The binding site on this DUF2383 domain-containing protein from Bacillota posed a mixed chemical problem. Its largely helical surface was rich in methionines, flexible and nonpolar, but interspersed with serines and charged side chains. A binder had to cover the greasy parts while accommodating polar groups that are costly to bury without a partner.

Target sequence: MADIKSDSEMLAEIYRNTHYALQSISDVLPETEDEKMQELLKKMHDEYELISGKAALLAKEKDLELKEPNPLKKAMMWSSIKMSTFKDNSRGHIAEMMTQGTVMGTTALLRSLNDSKDNLSDEVRSLCKELLHMEESYEEQFKKYL

Starting design, an 83-residue minibinder: DGWFDFFLRRFFKTIIEAAKEYLKDKNPERAEKIVEKVEELYDEVAEHTDDFSYEEVLSILREIARNHGYSFEIEDGRIRITA

All structures were computed, and every effect on binding reflects a prediction model's judgment of the interface, not a measurement. The starting design laid its first helix along the site, presenting Trp3, Phe4, Phe6, Phe7 and Phe11, while Tyr54 reached in from its third helix. Each candidate was built on the baseline, the best design up to that point.

With leucine in place of the binder's Arg10, predicted binding was improved. The arginine had hydrogen-bonded to the target's Ser84, His93 and Gln100 and rested against Met97. Leucine gave up those bonds and kept to nonpolar packing against Ser84 and Met97. Perhaps the bonds had not repaid the cost of confining a long, charged side chain beside a methionine. This candidate became the baseline.

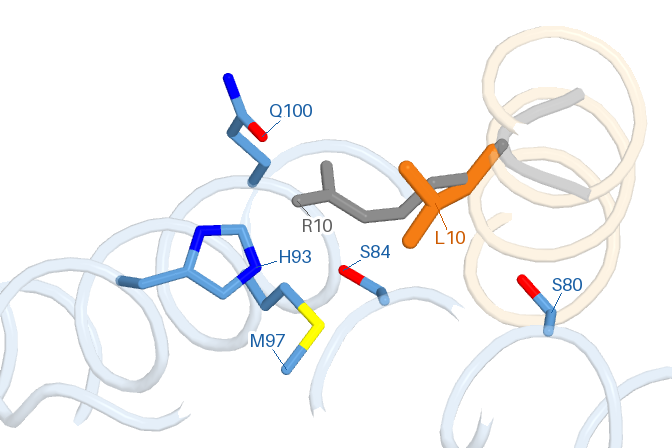
Leucine (new side chain, orange) in place of Arg10 (old, gray), with the target's Ser84, His93, Met97 and Gln100 in blue. These views use one predicted model apiece and draw its polar contacts as dashes; only those that persist from model to model count as bonds in the text.

Tyrosine in place of the binder's Phe7 left predicted binding essentially unchanged. The ring still lay against the target's Ser24, Met77, Ser80 and Ile81, and the new hydroxyl hydrogen-bonded to Ser24, but both this residue and the binder's Leu10 lost contact with the target's Met97. The gain and loss may have canceled, and the baseline kept phenylalanine.

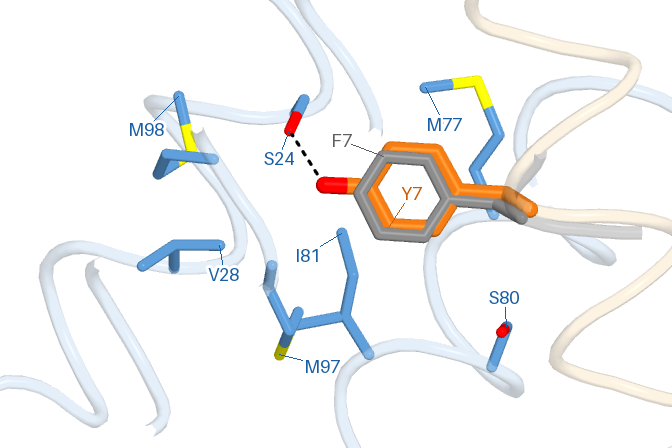
Tyrosine in place of Phe7, near the target's Ser24, Met77, Ser80, Ile81 and Met97.

Leucine in place of the binder's Phe4, asparagine in place of Phe6 and glycine in place of Phe7 together had a strongly negative predicted effect. Leu4 retained its target partners, Tyr20, Lys73 and Met77. Asn6, however, reached only the target's Met104, losing Met97, Gln100 and Gly101, and Gly7 hardly met the surface. Lost nonpolar coverage was a likely cause, although glycine can also destabilize a helix.

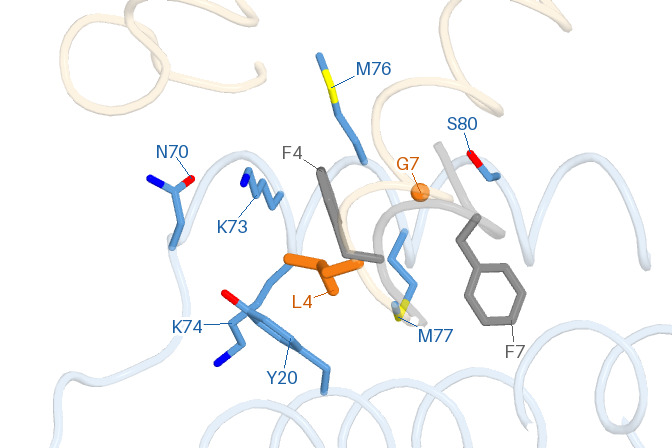
Leucine in place of Phe4 and glycine in place of Phe7, with the target's Tyr20, Lys73, Met76, Met77 and Ser80.

The model also judged the binder much less likely to bind with tyrosine in place of Phe6 and isoleucine in place of Phe7. Tyr6 preserved its predecessor's contacts, whereas Ile7 held the target's Met77 and Ile81 but no longer reached Ser24 or Met97. That pointed toward position 7, where a short, branched side chain may have covered less than a ring, though neither substitution was tested alone.

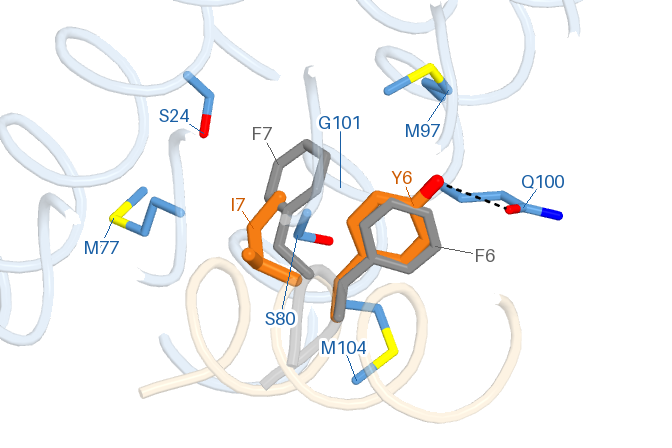
Tyrosine in place of Phe6 and isoleucine in place of Phe7, with the target's Ser24, Met77, Met97, Gln100 and Met104.

Combining valine in place of the binder's Leu10 with glutamine in place of Tyr54 was expected to hurt considerably. Valine fell short of the target's Met97 and only grazed Ser84. Glutamine maintained the hydrogen bond to the target's Ser79 and the contact with Met76, but lost the ring's packing against Ala75 and Ser79. Either loss of surface could have mattered.

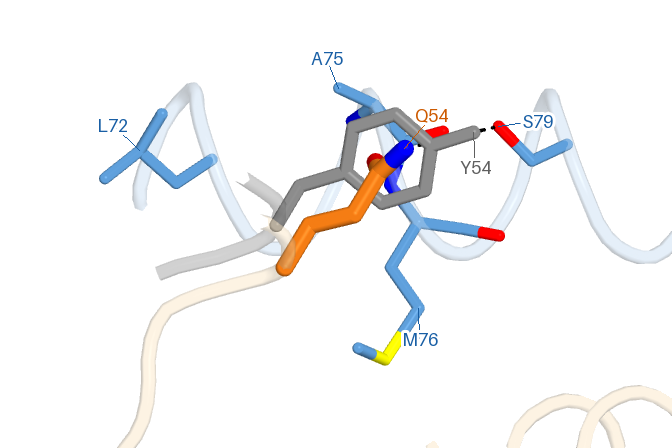
Glutamine in place of Tyr54, beside the target's Leu72, Ala75, Met76 and Ser79.

Predicted binding was sharply reduced by leucine in place of both Phe4 and Phe7 on the binder. Leu4 lost the target's Met77, and Leu7, like isoleucine before it, missed Ser24 and Met97. The binder's Trp3 also parted from the target's Met44. Hydrophobicity alone seemed insufficient, and the reach of a flat ring at position 7 may have been the missing feature.

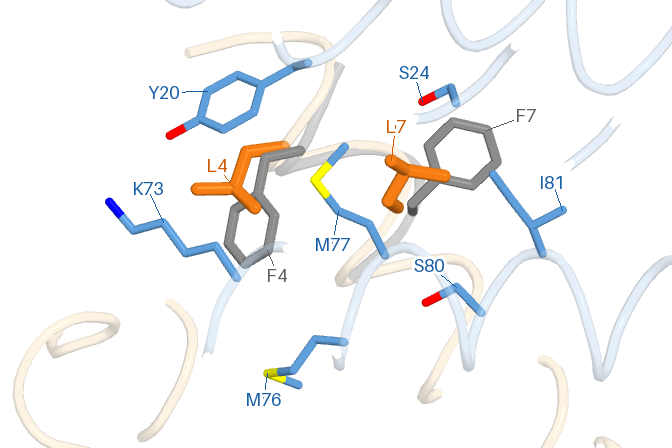
Leucine in place of Phe4 and Phe7, with the target's Tyr20, Ser24, Lys73, Met77 and Ile81.

Isoleucine in place of the binder's Phe11, paired with tyrosine in place of its Gly77, made binding far less likely by the model. Ile11 touched the target's Met76 but lost Ser79 and the backbone hydrogen bond with Ser80. The new loop tyrosine settled against the target's Trp78, Lys82, Met83 and Phe86, while the binder's Thr14 and Ile15 left Met83. Added loop contacts may have come at the expense of the first helix's fit.

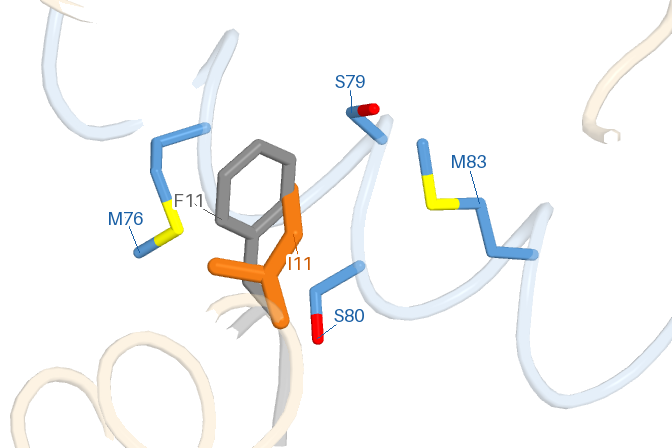
Isoleucine in place of Phe11, with the target's Met76, Ser79, Ser80 and Met83.

For methionine in place of the binder's Phe4 and tryptophan in place of Thr14, the predicted effect was strongly negative. Met4 lost the target's Met77, while Trp14 extended beyond Met83 to Ser84 and Lys87. The binder's Ile15 lost its contact with the target's Met83, and its Asp76 lost a salt bridge to the target's Lys82. The bulky indole possibly pried that end of the interface apart.

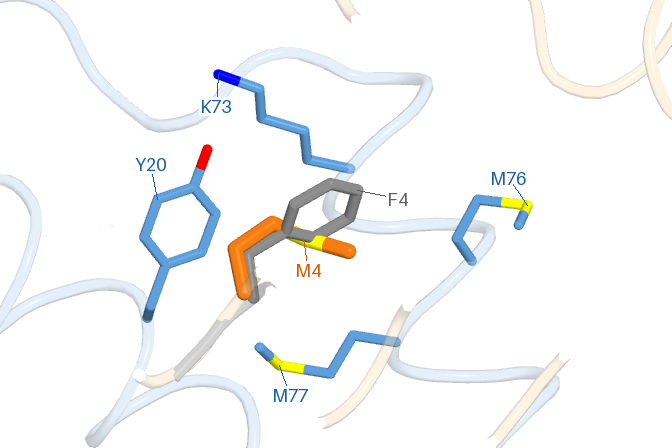
Methionine in place of Phe4, near the target's Tyr20, Lys73, Met76 and Met77.

A candidate with tryptophan in place of the binder's Phe4, phenylalanine in place of Leu10 and proline in place of Gly77 showed greatly reduced predicted binding. On the target, Trp4 exchanged Met77 for Met76, Phe10 missed Met97, and Pro77 pressed against Lys82, Met83 and Phe86. The same Ile15 contact and Asp76 salt bridge disappeared again, suggesting that extra bulk had shifted the binder.

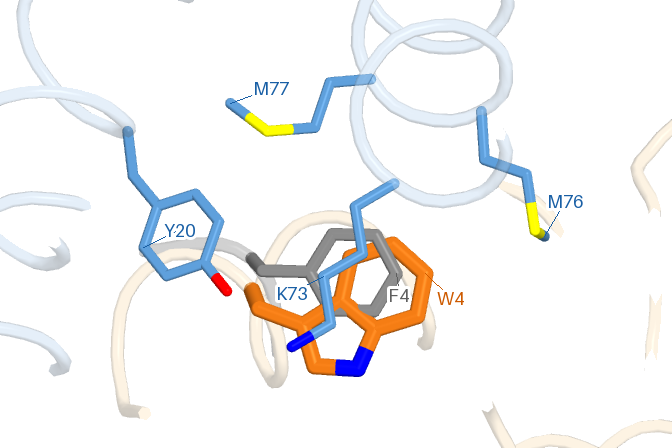
Tryptophan in place of Phe4, with the target's Tyr20, Lys73, Met76 and Met77.

Histidine in place of the binder's Trp3 made no appreciable difference to predicted binding. The smaller ring gave up the target's Ser24, Met44, Met98 and Thr102 but stayed against Asn17, Tyr20, Ala21 and Gly105. It kept the hydrogen bond to the target's Glu135 and added one to the backbone of Gly101, so polar bonding may have offset the lost packing. Tryptophan remained in the baseline.

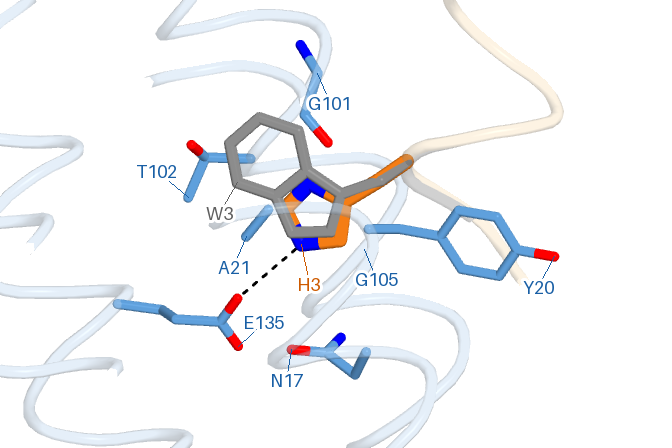
Histidine in place of Trp3, with the target's Asn17, Tyr20, Ala21, Gly101 and Glu135.

Tyrosine in place of the binder's Phe4, together with glycine in place of Leu8, was expected to help. Tyr4 lay against the target's Lys73 and Met77 but left Tyr20, and position 8 only brushed Met76 before and after. The binder's Phe12 now reached the target's Met76, and its Asp1 formed salt bridges with the target's Arg16 and Lys73. These indirect gains may have contributed, though the Arg16 bridge had also appeared in poorer candidates. Both substitutions entered the baseline.

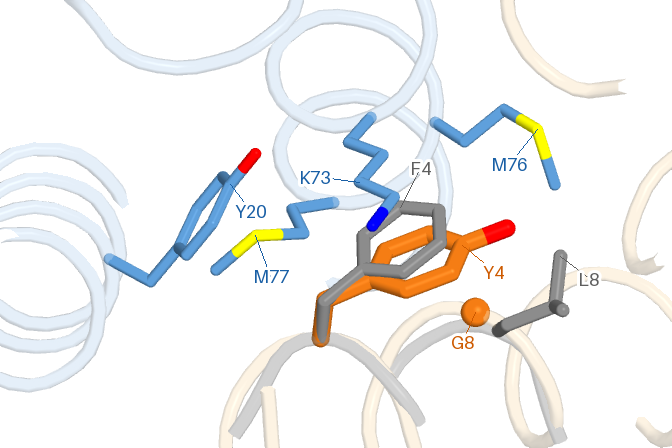
Tyrosine in place of Phe4 and glycine in place of Leu8, with the target's Tyr20, Lys73, Met76 and Met77.

With valine in place of the binder's Phe11 and arginine in place of both Val45 and Ile74, predicted binding fell steeply. The model could not place this candidate reliably, so its contacts were unknown. Phe11 had covered the target's Met76, Ser79, Ser80 and Met83, and Ile74 had also touched Met83. Shrinking the ring while putting charges near methionines plausibly spoiled the match.

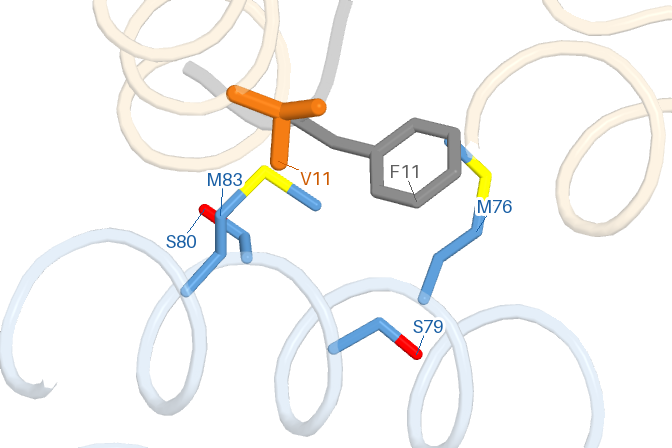
Valine in place of Phe11, with the target's Met76, Ser79, Ser80 and Met83.

Asparagine in place of the binder's Gly2, valine in place of Phe12 and phenylalanine in place of Tyr54 were together expected to hurt badly. No dependable bound arrangement emerged. Gly2 had been close to the target's Met104 and Gly105, Phe12 had touched Met76, and Tyr54 had bonded to Ser79 through a hydroxyl that phenylalanine lacks. Their separate contributions could not be resolved.

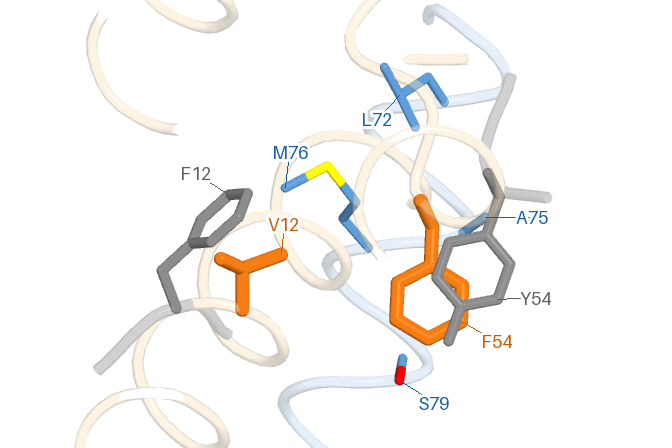
Phenylalanine in place of Tyr54 and valine in place of Phe12, laid onto the earlier design's pose beside the target's Leu72, Ala75, Met76 and Ser79.

The predicted effect of asparagine in place of the binder's Asp1 and arginine in place of Tyr54 was severely negative. The binder's position was again uncertain. Asparagine removed the charge that had paired with the target's Arg16 and Lys73, while arginine put a charge where a ring had covered Leu72, Ala75 and Met76. That nonpolar patch seemed a poor setting for it.

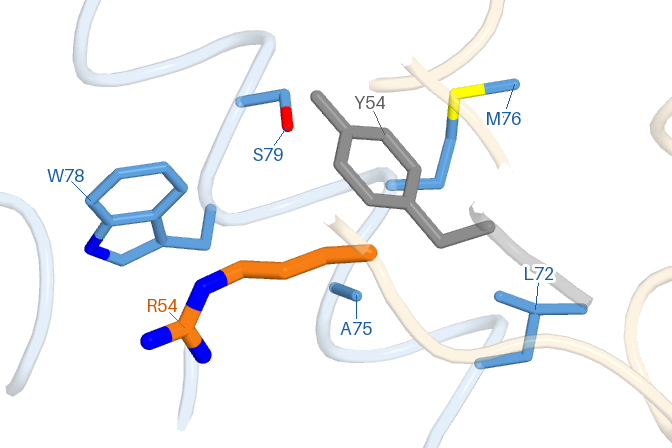
Arginine in place of Tyr54, with the target's Leu72, Ala75, Met76 and Ser79.

Tyrosine in place of the binder's Phe11, on its own, left the design far less likely to bind by the model. With no trustworthy pose, the cause could only be inferred. The original ring may have fitted so closely among the target's Met76, Ser79, Ser80 and Met83 that an added hydroxyl found neither room nor a partner.

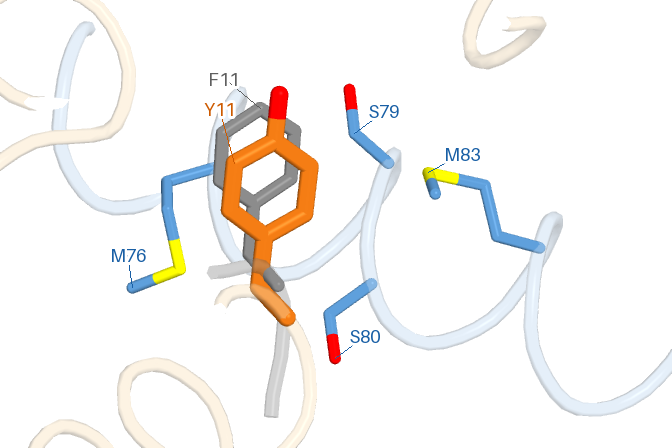
Tyrosine in place of Phe11, with the target's Met76, Ser79, Ser80 and Met83.

Serine in place of the binder's Asp1, glutamate in place of Tyr4 and threonine in place of Ala19 improved predicted binding. Ser1 gave up both salt bridges and rested on the target's Asn17. Glu4 left the target's Met77 but touched Tyr20 and took over the pairing with Lys73, while Thr19 made no consistent contact. Contact with the target's Ser80 passed from the binder's Phe11 to Leu10. A charge anchored in the helix may have suited the lysine better than one at the chain's tip, but the substitutions were not separated. All were kept.

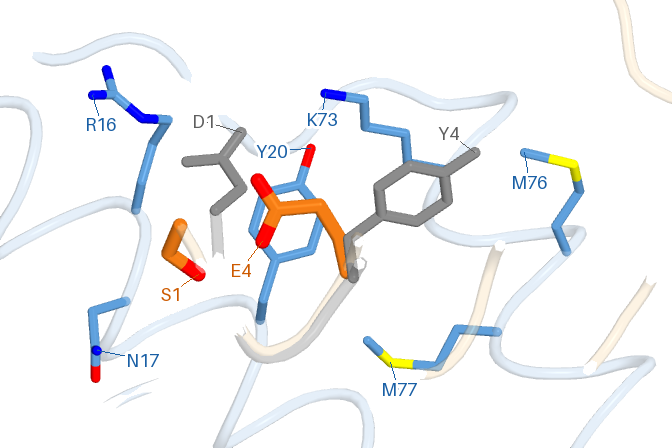
Glutamate in place of Tyr4 and serine in place of Asp1, with the target's Arg16, Asn17, Tyr20 and Lys73.

That candidate was the best overall, with a confidently modelled interface and predicted binding far above the start. It carried the substitutions Ser1, Glu4, Gly8, Leu10 and Thr19.

Final design: SGWEDFFGRLFFKTIIEATKEYLKDKNPERAEKIVEKVEELYDEVAEHTDDFSYEEVLSILREIARNHGYSFEIEDGRIRITA

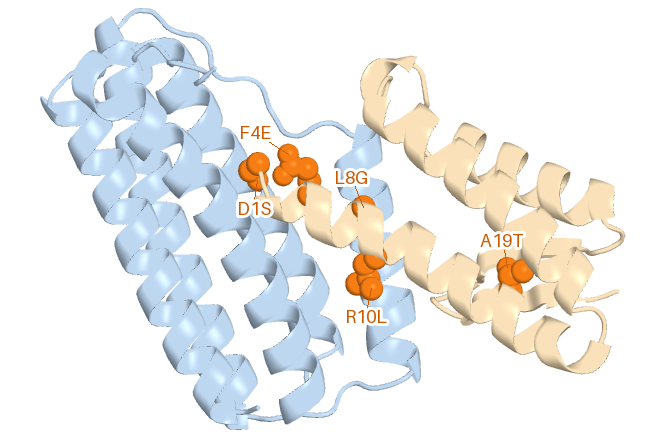
The final complex, with the target pale blue, the binder pale orange and side chains that differ from the start as orange spheres.

For this target, the predictions favored a helix with rings over the methionine-rich center and polar partners at the edge. On the binder, position 3 took tryptophan or histidine, bonded to the target's Glu135. Position 7 took phenylalanine or tyrosine, spanning the target's Ser24, Met77 and Ile81, and position 11 favored phenylalanine between the target's Met76 and Met83. Leucine was preferred to arginine at position 10. Evidence from combined substitutions also supported keeping Phe6 against the target's Met104, keeping Tyr54 over its Met76 and Ser79, and placing glutamate at position 4 beside its Lys73. The clearest thing to avoid was tyrosine at position 11. Less certainly, the predictions argued against nonaromatic side chains at 7, 11 and 54, and against added bulk at 14 or 77.